# Self-test: a three-helix binder against an HTH arsR-type domain

The target is an HTH arsR-type domain-containing protein from Rhizobium.

Target sequence: MIDNRNTARQSALLTAICNESRLKILSVLLDDEVTAGNLATVVGLSQSATSQRLAKVRHLKLVTVRREAQTLWYSTDNIAVIKILTLLEELGREGVCCR

Starting binder sequence: GDDDDDDDDVLDAFAARIFAAAIEIIRELIRRRGISSEAVEEALRQIESSNREAREEFEKRIADLDPDTIKKIRKVFNLMMKLVLVLLLALINS

A model of the two together, with the target as the first chain:
Amino acid sequence: MIDNRNTARQSALLTAICNESRLKILSVLLDDEVTAGNLATVVGLSQSATSQRLAKVRHLKLVTVRREAQTLWYSTDNIAVIKILTLLEELGREGVCCR
Amino acid sequence: GDDDDDDDDVLDAFAARIFAAAIEIIRELIRRRGISSEAVEEALRQIESSNREAREEFEKRIADLDPDTIKKIRKVFNLMMKLVLVLLLALINS
């Protein structure tokens, strides 16, 4: 993970995670495959705002999309995302500093 | 979107700069001293100082910030420091 030639990639990954709305979306996708509509409902964003965030994280290949008929199902199998978010959740569960 | 989309682009550029600097600080300390609790604590101190300076510089460059924008900047800073801690914990456990 710490390699001089990969600093820009590592920074882009951390930057994509370092957004409250995108972090909420990615956190939901850790546990389940979810449609964009259900994501918008769960994270409390408009459909438009959710779609914009999904487009960004999809462009960075942090999420995967599966089509079933006319429905798109989002999930994440990116190992770095999974590891980072798991550790973040552990830190958040231990502390009440996240008010 | 809305105002949130414009804020995301500006805040993403800020975060990317901070993470690049943090990664370089961590890489250099590991190169010079290896992985130790002392090196990790020193890396954290340097990153915290660098992030504070960058945040203050960024806030100055965005003159006339409204309270909501300043609040968003501080949320990004706090999340960045958590992600830096995650990075350091991963190094200790490897």

The structures here are computed, and so are the outcomes: each shift in binding is a structure prediction model's own rating of that variant's interface, not a measurement, so real binding remains unknown.

## The first helix and its partners

Q: Is D12A/I23V something you'd regret ordering, binding-wise? Both binder positions lie on the first helix.

A: Probably; predicted binding gets far worse, and the starting design stays the best design so far. There, the binder's D12 packs against the target's T15 and forms salt bridges with its R22 and K56, while I23 packs on T7, Q10 and S11. The model can't place the variant with confidence, so its new contacts are unreadable. A likely factor is that alanine has no charge to offer R22 and K56, but the step doesn't separate the two substitutions.

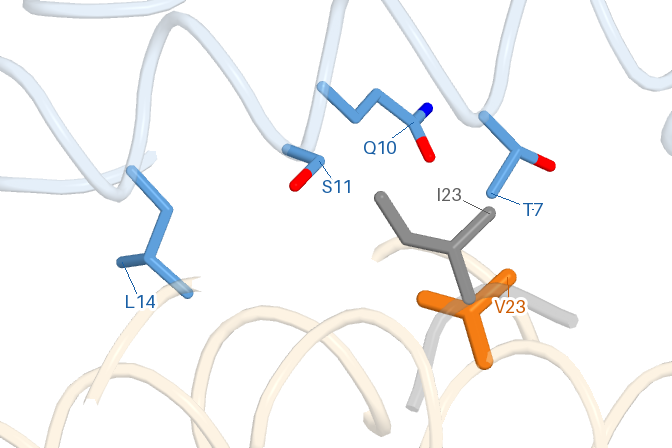
Close-up of I23V near the target's T7, Q10, S11 and L14, with the old side chain gray, the new one orange and the target's residues blue. Here and below, any dashes link polar atoms that lie close in one sampled model; some don't hold up in repeat predictions, and the text doesn't count them.

Q: How would binding to the target shift if the binder took on R27F on the first helix and L83K on the third?

A: It would probably weaken by a wide margin, according to the model, so neither substitution is kept. R27 hydrogen-bonds to the target's T7 and to the backbone of its D3, and packs on N4. L83 packs on I17, C18 and L88. The variant has no reliable predicted pose. The swap plausibly hurts at both ends, since phenylalanine can't replace the arginine's side-chain hydrogen bonds and lysine brings charge to a greasy contact.

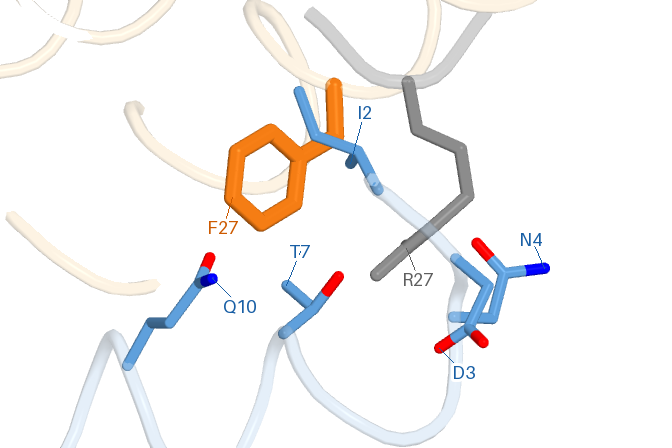
Close-up of R27F, with the target's I2, D3, N4, T7 and Q10.

Q: What's the binding verdict on G1T/D12E? G1 is in the loop that opens the chain; D12 is on the first helix.

A: Unfavorable: much weaker binding is predicted, and the best design so far is unchanged. G1 has no steady contact with the target, whereas D12 has its T15 packing and its two salt bridges. Glutamate keeps the negative charge but is longer, which may suit this spot less well. That is only a guess, because the model gives no trustworthy pose to check it against.

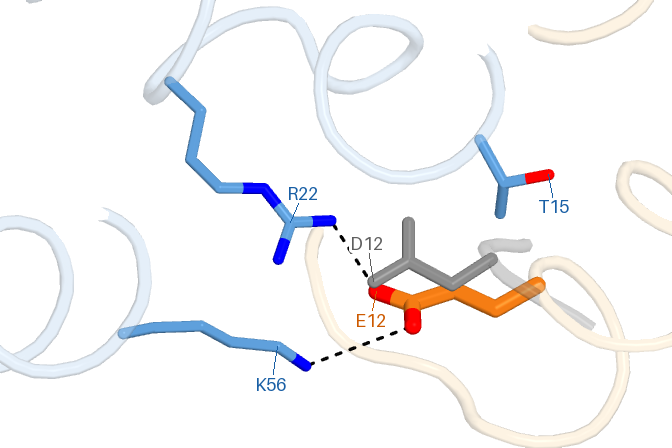
Close-up of D12E, with the target's T15, R22 and K56.

## The third helix and the close approach at A16

Q: Is the K82V/L87N variant worse at binding than the best design so far? Both positions are on the third helix.

A: Yes, far worse by prediction, and it is set aside. K82 packs on the target's L88, and L87 only grazes M1. With the variant's placement uncertain, the contacts can't show what fails. One possible cause is the polar asparagine, which replaces a greasy leucine on a helix that meets the target largely through nonpolar side chains.

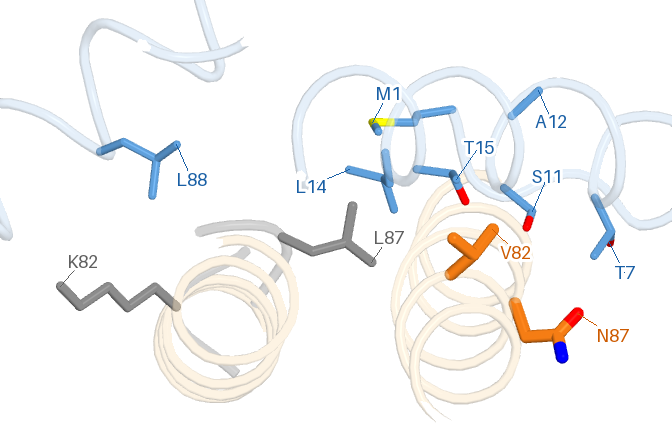
K82V and L87N laid onto the earlier design's pose, with the target's M1, T7, S11, A12, L14, T15 and L88.

Q: Would you be able to say whether A16G/V76P damages the interface between this binder and the target? A16 is on the first helix, V76 on the third.

A: Yes, binding likely suffers, though the predicted drop is less severe than a collapse. The best design so far keeps its place. A16 packs on the target's T15, and its backbone hydrogen-bonds to S11 and T15; V76 makes only slight contact with C18. Glycine and proline both tend to disrupt helices, which probably explains the loss, but no dependable pose confirms it.

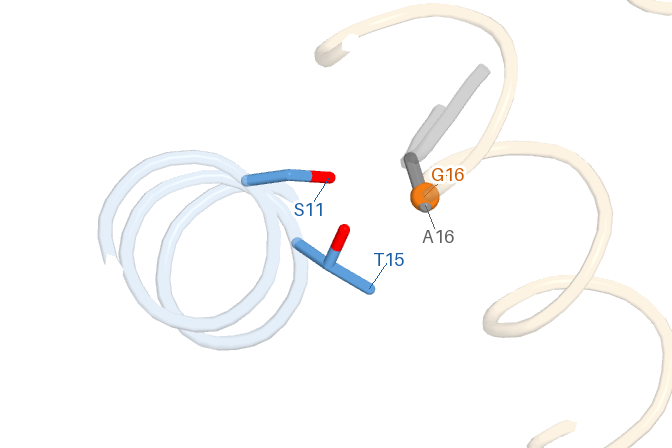
Close-up of A16G, with the target's S11 and T15.

Q: Is L79M/L83Y, a pair on the third helix, one you'd regret ordering for its binding?

A: Probably; binding is predicted to get worse, and the pair is dropped. L79 goes from packing on the target's C18, N19 and L23 to packing on C18 alone. L83 goes from I17, C18 and L88 to L88 alone. L87 picks up packing on L14, which doesn't seem to compensate. The new side chains apparently fill this nonpolar surface less well than the two leucines do.

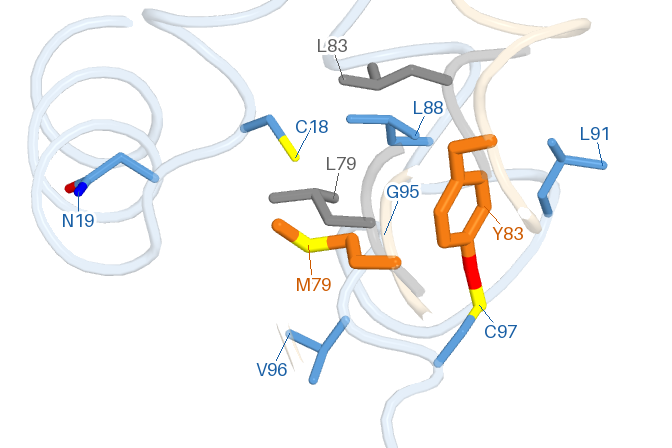
Close-up of L83Y and L79M, with the target's C18, N19, L88, L91, G95, V96 and C97.

## Polar positions along the first helix

Q: How would binding shift with R27K on the first helix and K60R on the second?

A: It would probably strengthen, and this variant becomes the best design so far. K27 keeps the hydrogen bond to the target's T7 but loses the one to the D3 backbone and the packing on N4. Residue 60 has no steady target contact before or after. E24 now also packs on T7. These contacts don't really account for the gain, though lysine does preserve the positive charge at position 27.

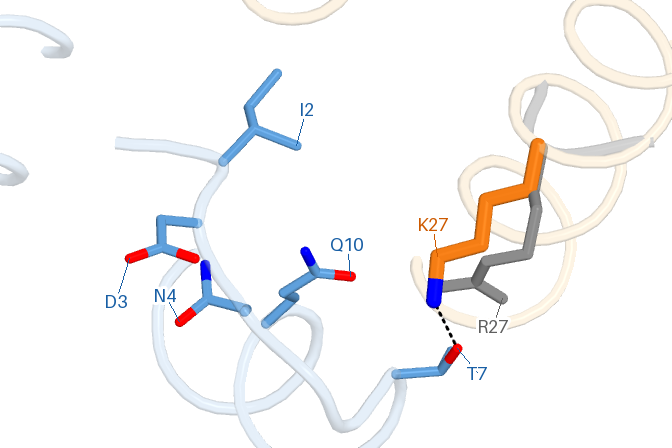
Close-up of R27K, with the target's I2, D3, N4, T7 and Q10.

Q: What's the verdict on D12E/L87F, which pairs a first-helix position with one on the third?

A: Unfavorable: weaker binding is predicted, and neither substitution is carried forward. E12 keeps the salt bridges with the target's R22 and K56 but loses the packing on T15. F87 adds Q10 and L14 to the I2 contact that L87 already has. Elsewhere, D8 loses its hydrogen bond to N19 and its salt bridge with R53, while D6 picks up R53. The charge survives at position 12, so the extra length may be what costs, though F87 could share the blame.

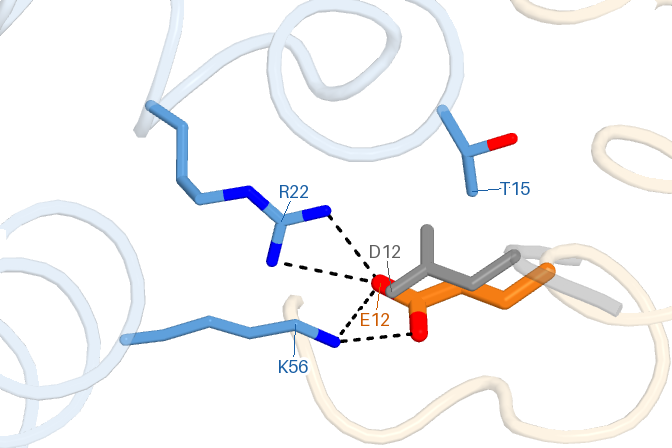
Close-up of D12E, with the target's T15, R22 and K56.

Q: Is the A16T/E24T variant, changed twice on the first helix, worse at binding than the best design so far?

A: Yes, it is predicted to be worse, so the best design so far stands. T16 keeps the backbone hydrogen bonds to the target's S11 and T15 and even adds one to T15. E24, however, hydrogen-bonds to T7 and packs on it, and T24 has no steady contact at all. Threonine is probably too short to do glutamate's job there.

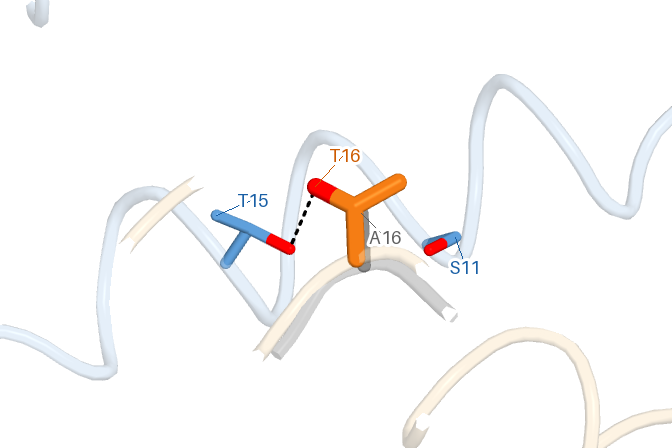
Close-up of A16T, with the target's S11 and T15.

## The nonpolar core

Q: Can you tell whether D4V/F19L/L79V harms the interface? D4 and F19 are on the first helix, L79 on the third.

A: Yes, binding likely suffers badly, and all three substitutions are discarded. D4 makes only marginal contact with the target's R53. F19 packs on S11, L14, T15 and C18, and L79 on C18, L23 and L88. The model is unsure where this variant sits. Two of the substitutions shrink nonpolar side chains that hold the interface, a plausible reason for the fall.

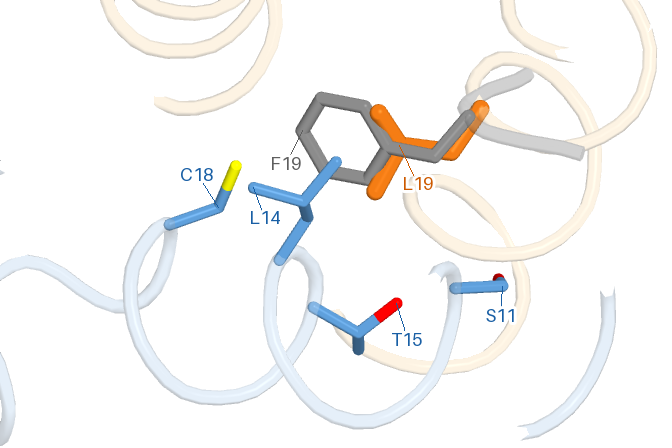
Close-up of F19L, with the target's S11, L14, T15 and C18.

Q: Would you regret ordering V76M/V86Y, two substitutions on the third helix, on binding grounds?

A: Probably; predicted binding gets far worse, and the best design so far is kept. M76 packs on the target's C18, which V76 hardly reaches. Y86 still packs on I84 and L87 but gives up L88, and E24 stops packing on T7. Tyrosine may be too bulky for position 86, yet the lost contacts look small beside so large a drop.

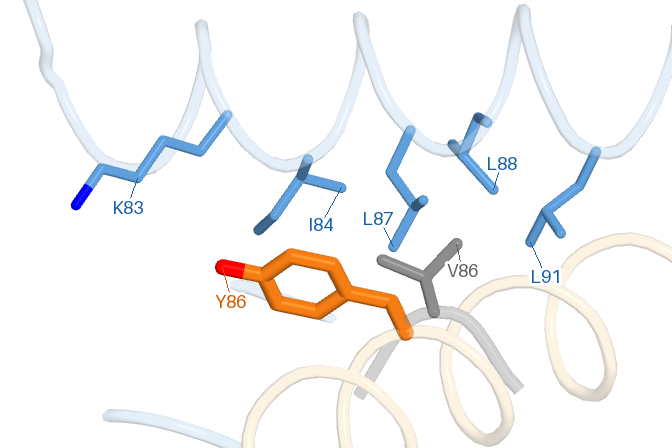
Close-up of V86Y, with the target's K83, I84, L87, L88 and L91.

Q: How would binding respond to N78R/A90L, both on the third helix?

A: It would probably strengthen, and the variant takes over as the best design so far. Neither N78 nor A90 has a steady target contact beforehand, and R78 gains none. L90 does, packing on the target's I84 and L87. The larger nonpolar side chain likely helps, although the pair is not tested apart.

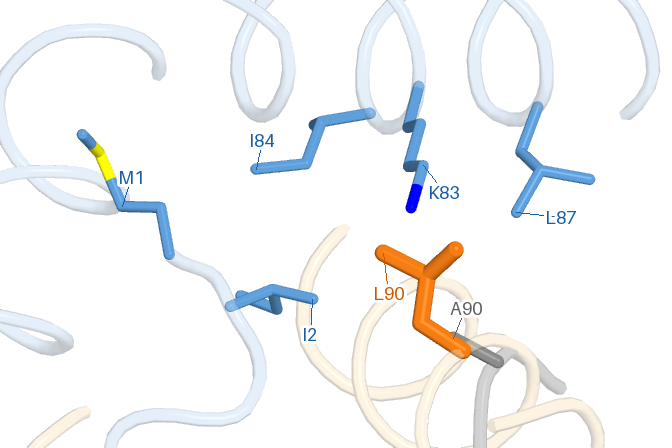
Close-up of A90L, with the target's M1, I2, K83, I84 and L87.

Q: What's the binding verdict on F19Y on the first helix together with V76T on the third?

A: Unfavorable: much weaker binding is predicted, and the variant goes no further. The listed contacts don't show why. Y19 packs on the same S11, L14, T15 and C18 of the target as F19 does, and position 76 makes the same slight contact with C18. Both substitutions add a polar hydroxyl where the side chain was purely nonpolar, which may be the cost.

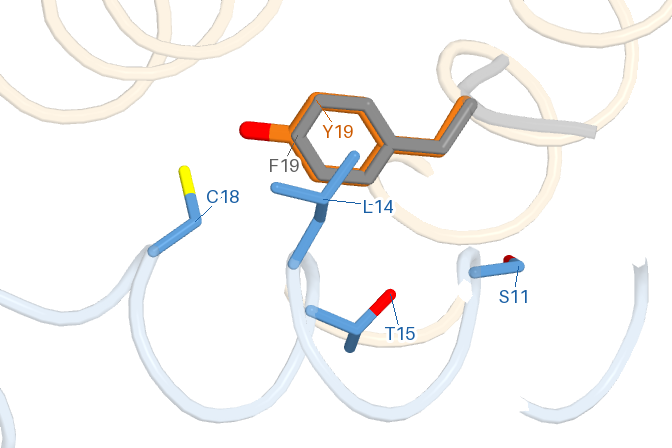
Close-up of F19Y, with the target's S11, L14, T15 and C18.

Q: Is the variant with D2N in the opening loop, F19L on the first helix and L85M on the third worse than the best design so far?

A: Yes, far worse by prediction, so nothing changes. L19 packs on the target's L14 and T15 only, losing S11 and C18. M85 still packs on L91, and residue 2 has no steady contact either way. A16 loses its backbone hydrogen bond to T15, and E24 its bond to T7. New contacts from D5, D8 and L79 don't appear to make up for this. Leucine's smaller, non-aromatic side chain probably fills the site poorly.

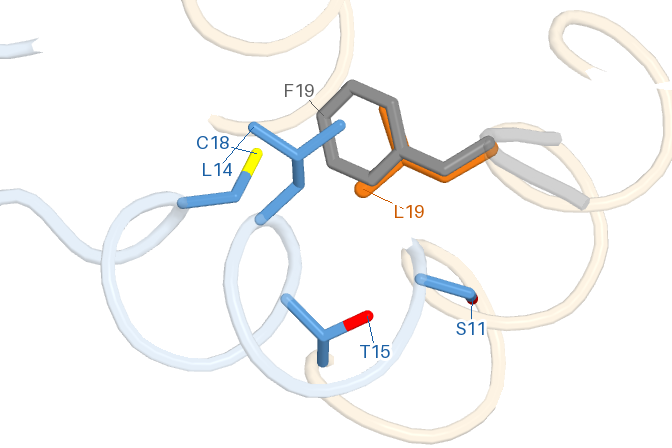
Close-up of F19L, with the target's S11, L14, T15 and C18.

## Outer positions, charge and core together

Q: Would D9Q on the first helix and R78F on the third damage the interface?

A: No, binding likely holds: the variant is predicted to be about level with the best design so far, which it doesn't replace. Neither position has a steady target contact before or after, which fits the lack of any real change.

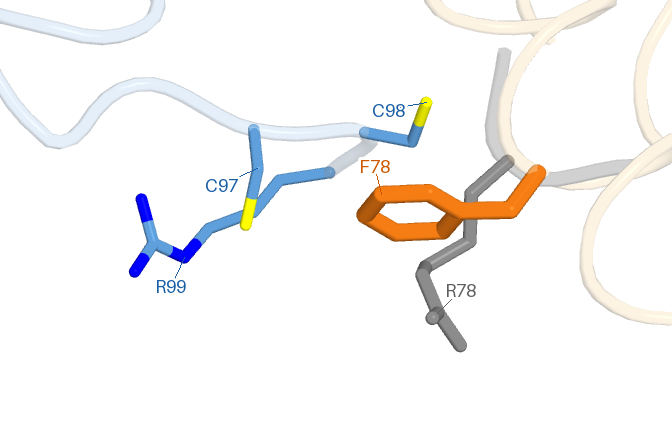
Close-up of R78F, with the target's C97, C98 and R99.

Q: Is D8Y/L79V/V86A something you'd regret ordering? D8 is on the first helix, the other two on the third.

A: Probably; binding is predicted to get far worse, and the best design so far remains. D8 hydrogen-bonds to the target's N19 and forms a salt bridge with R53. L79 packs on C18, L23 and L88, and V86 on I84, L87 and L88. The variant lacks a confident placement. Losing a negative charge and trimming two nonpolar side chains could each contribute.

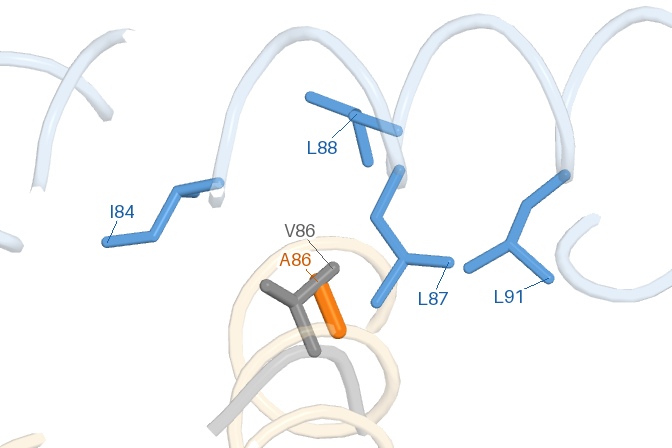
Close-up of V86A, with the target's I84, L87, L88 and L91.

Q: How would binding shift with D8E and A20Y on the first helix and K82L on the third?

A: It would probably strengthen, and this trio becomes the best design so far. E8 keeps the hydrogen bond to the target's N19 and the salt bridge with R53, and adds one with R22. Y20 packs on T7 and A8, where A20 has only faint contact. L82 packs on L88, as K82 does. K27 also gains a hydrogen bond to Q10. Longer reach and added bulk plausibly help, but the credit can't be divided among the three.

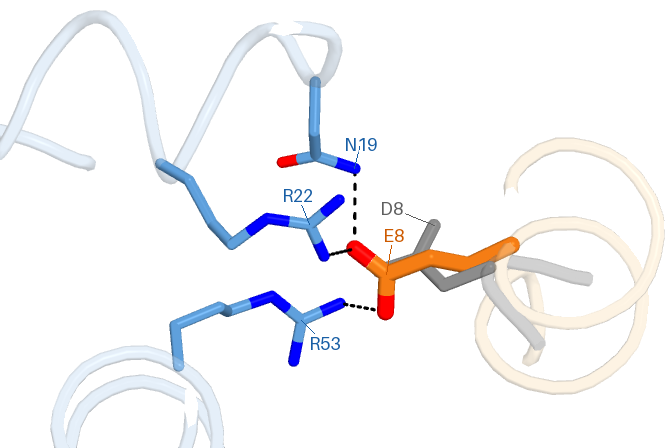
Close-up of D8E, with the target's N19, R22 and R53.

Q: What's the verdict on F19H/E24Q, both on the first helix?

A: Unfavorable: much weaker binding is predicted, and both substitutions are rejected. H19 keeps all of F19's packing and adds hydrogen bonds to the target's T15, including its backbone. Q24 still packs on T7 but loses the hydrogen bond. Histidine's polarity may suit this largely nonpolar site poorly, whatever bonds it gains.

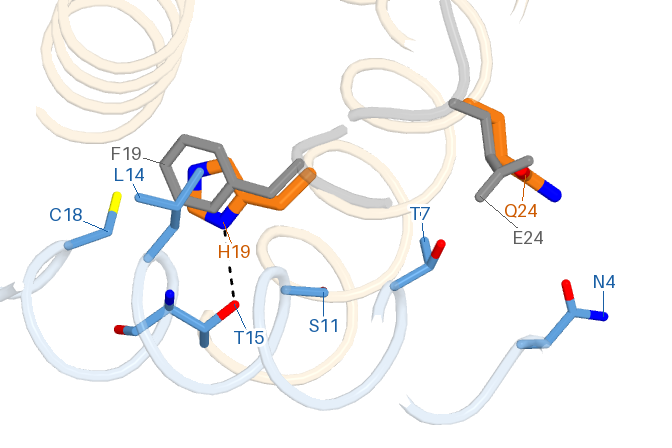
Close-up of F19H and E24Q, with the target's N4, T7, S11, L14, T15 and C18.

Q: Is the D12A/R31K variant, again on the first helix, worse at binding than the best design so far?

A: Yes, far worse by prediction, and the best design so far is retained. D12 still packs on the target's T15 and bridges R22 and K56; R31 has no steady contact. The pose is again too uncertain to read. Loss of the negative charge at position 12 is the likelier cause, given what each residue does beforehand.

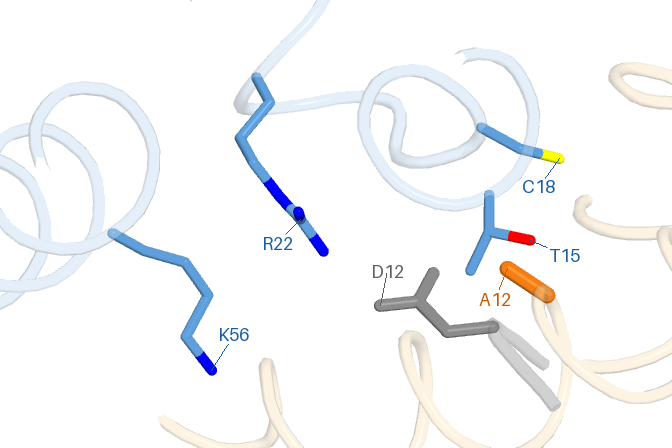
Close-up of D12A, with the target's T15, C18, R22 and K56.

The overall best is therefore the design carrying R27K/K60R, N78R/A90L and D8E/A20Y/K82L, predicted to bind far better than the start.

Final binder sequence: GDDDDDDEDVLDAFAARIFYAAIEIIKELIRRRGISSEAVEEALRQIESSNREAREEFERRIADLDPDTIKKIRKVFRLMMLLVLVLLLLLINS

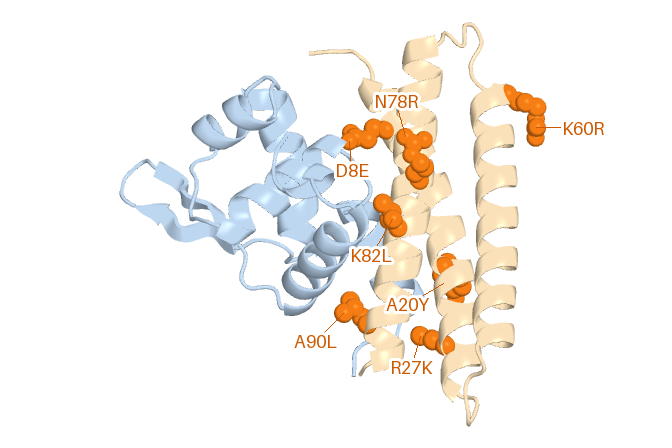
The whole final complex, with the target pale blue, the binder pale orange and the side chains that differ from the start shown as orange spheres.

## What this target wants from a binder

The predictions favor a first helix that combines negative charge with one large aromatic. Position 12 seems to want aspartate, facing the target's R22 and K56: alanine and glutamate both fall short there, though always alongside another substitution. Position 8 also favors an acid, and glutamate does well there as part of a trio. Position 19 favors phenylalanine; leucine, tyrosine and histidine all come out far worse in combination, so avoid both shrinking it and making it polar. Glutamate at 24 and a small alanine at 16 look worth keeping, and lysine serves well at 27.

On the third helix, the predictions favor nonpolar side chains against the target's C18, I84, L87 and L88. Leucine at 79 and 83 and valine at 86 lose in every combination that changes them, while leucine at 82 and 90 appears in variants that gain. Avoid placing charge at 83 or helix-breaking residues within either helix. Positions without steady contact, such as 9 and 78, seem freer to vary. Because every step changes more than one residue, these are leanings to test one substitution at a time.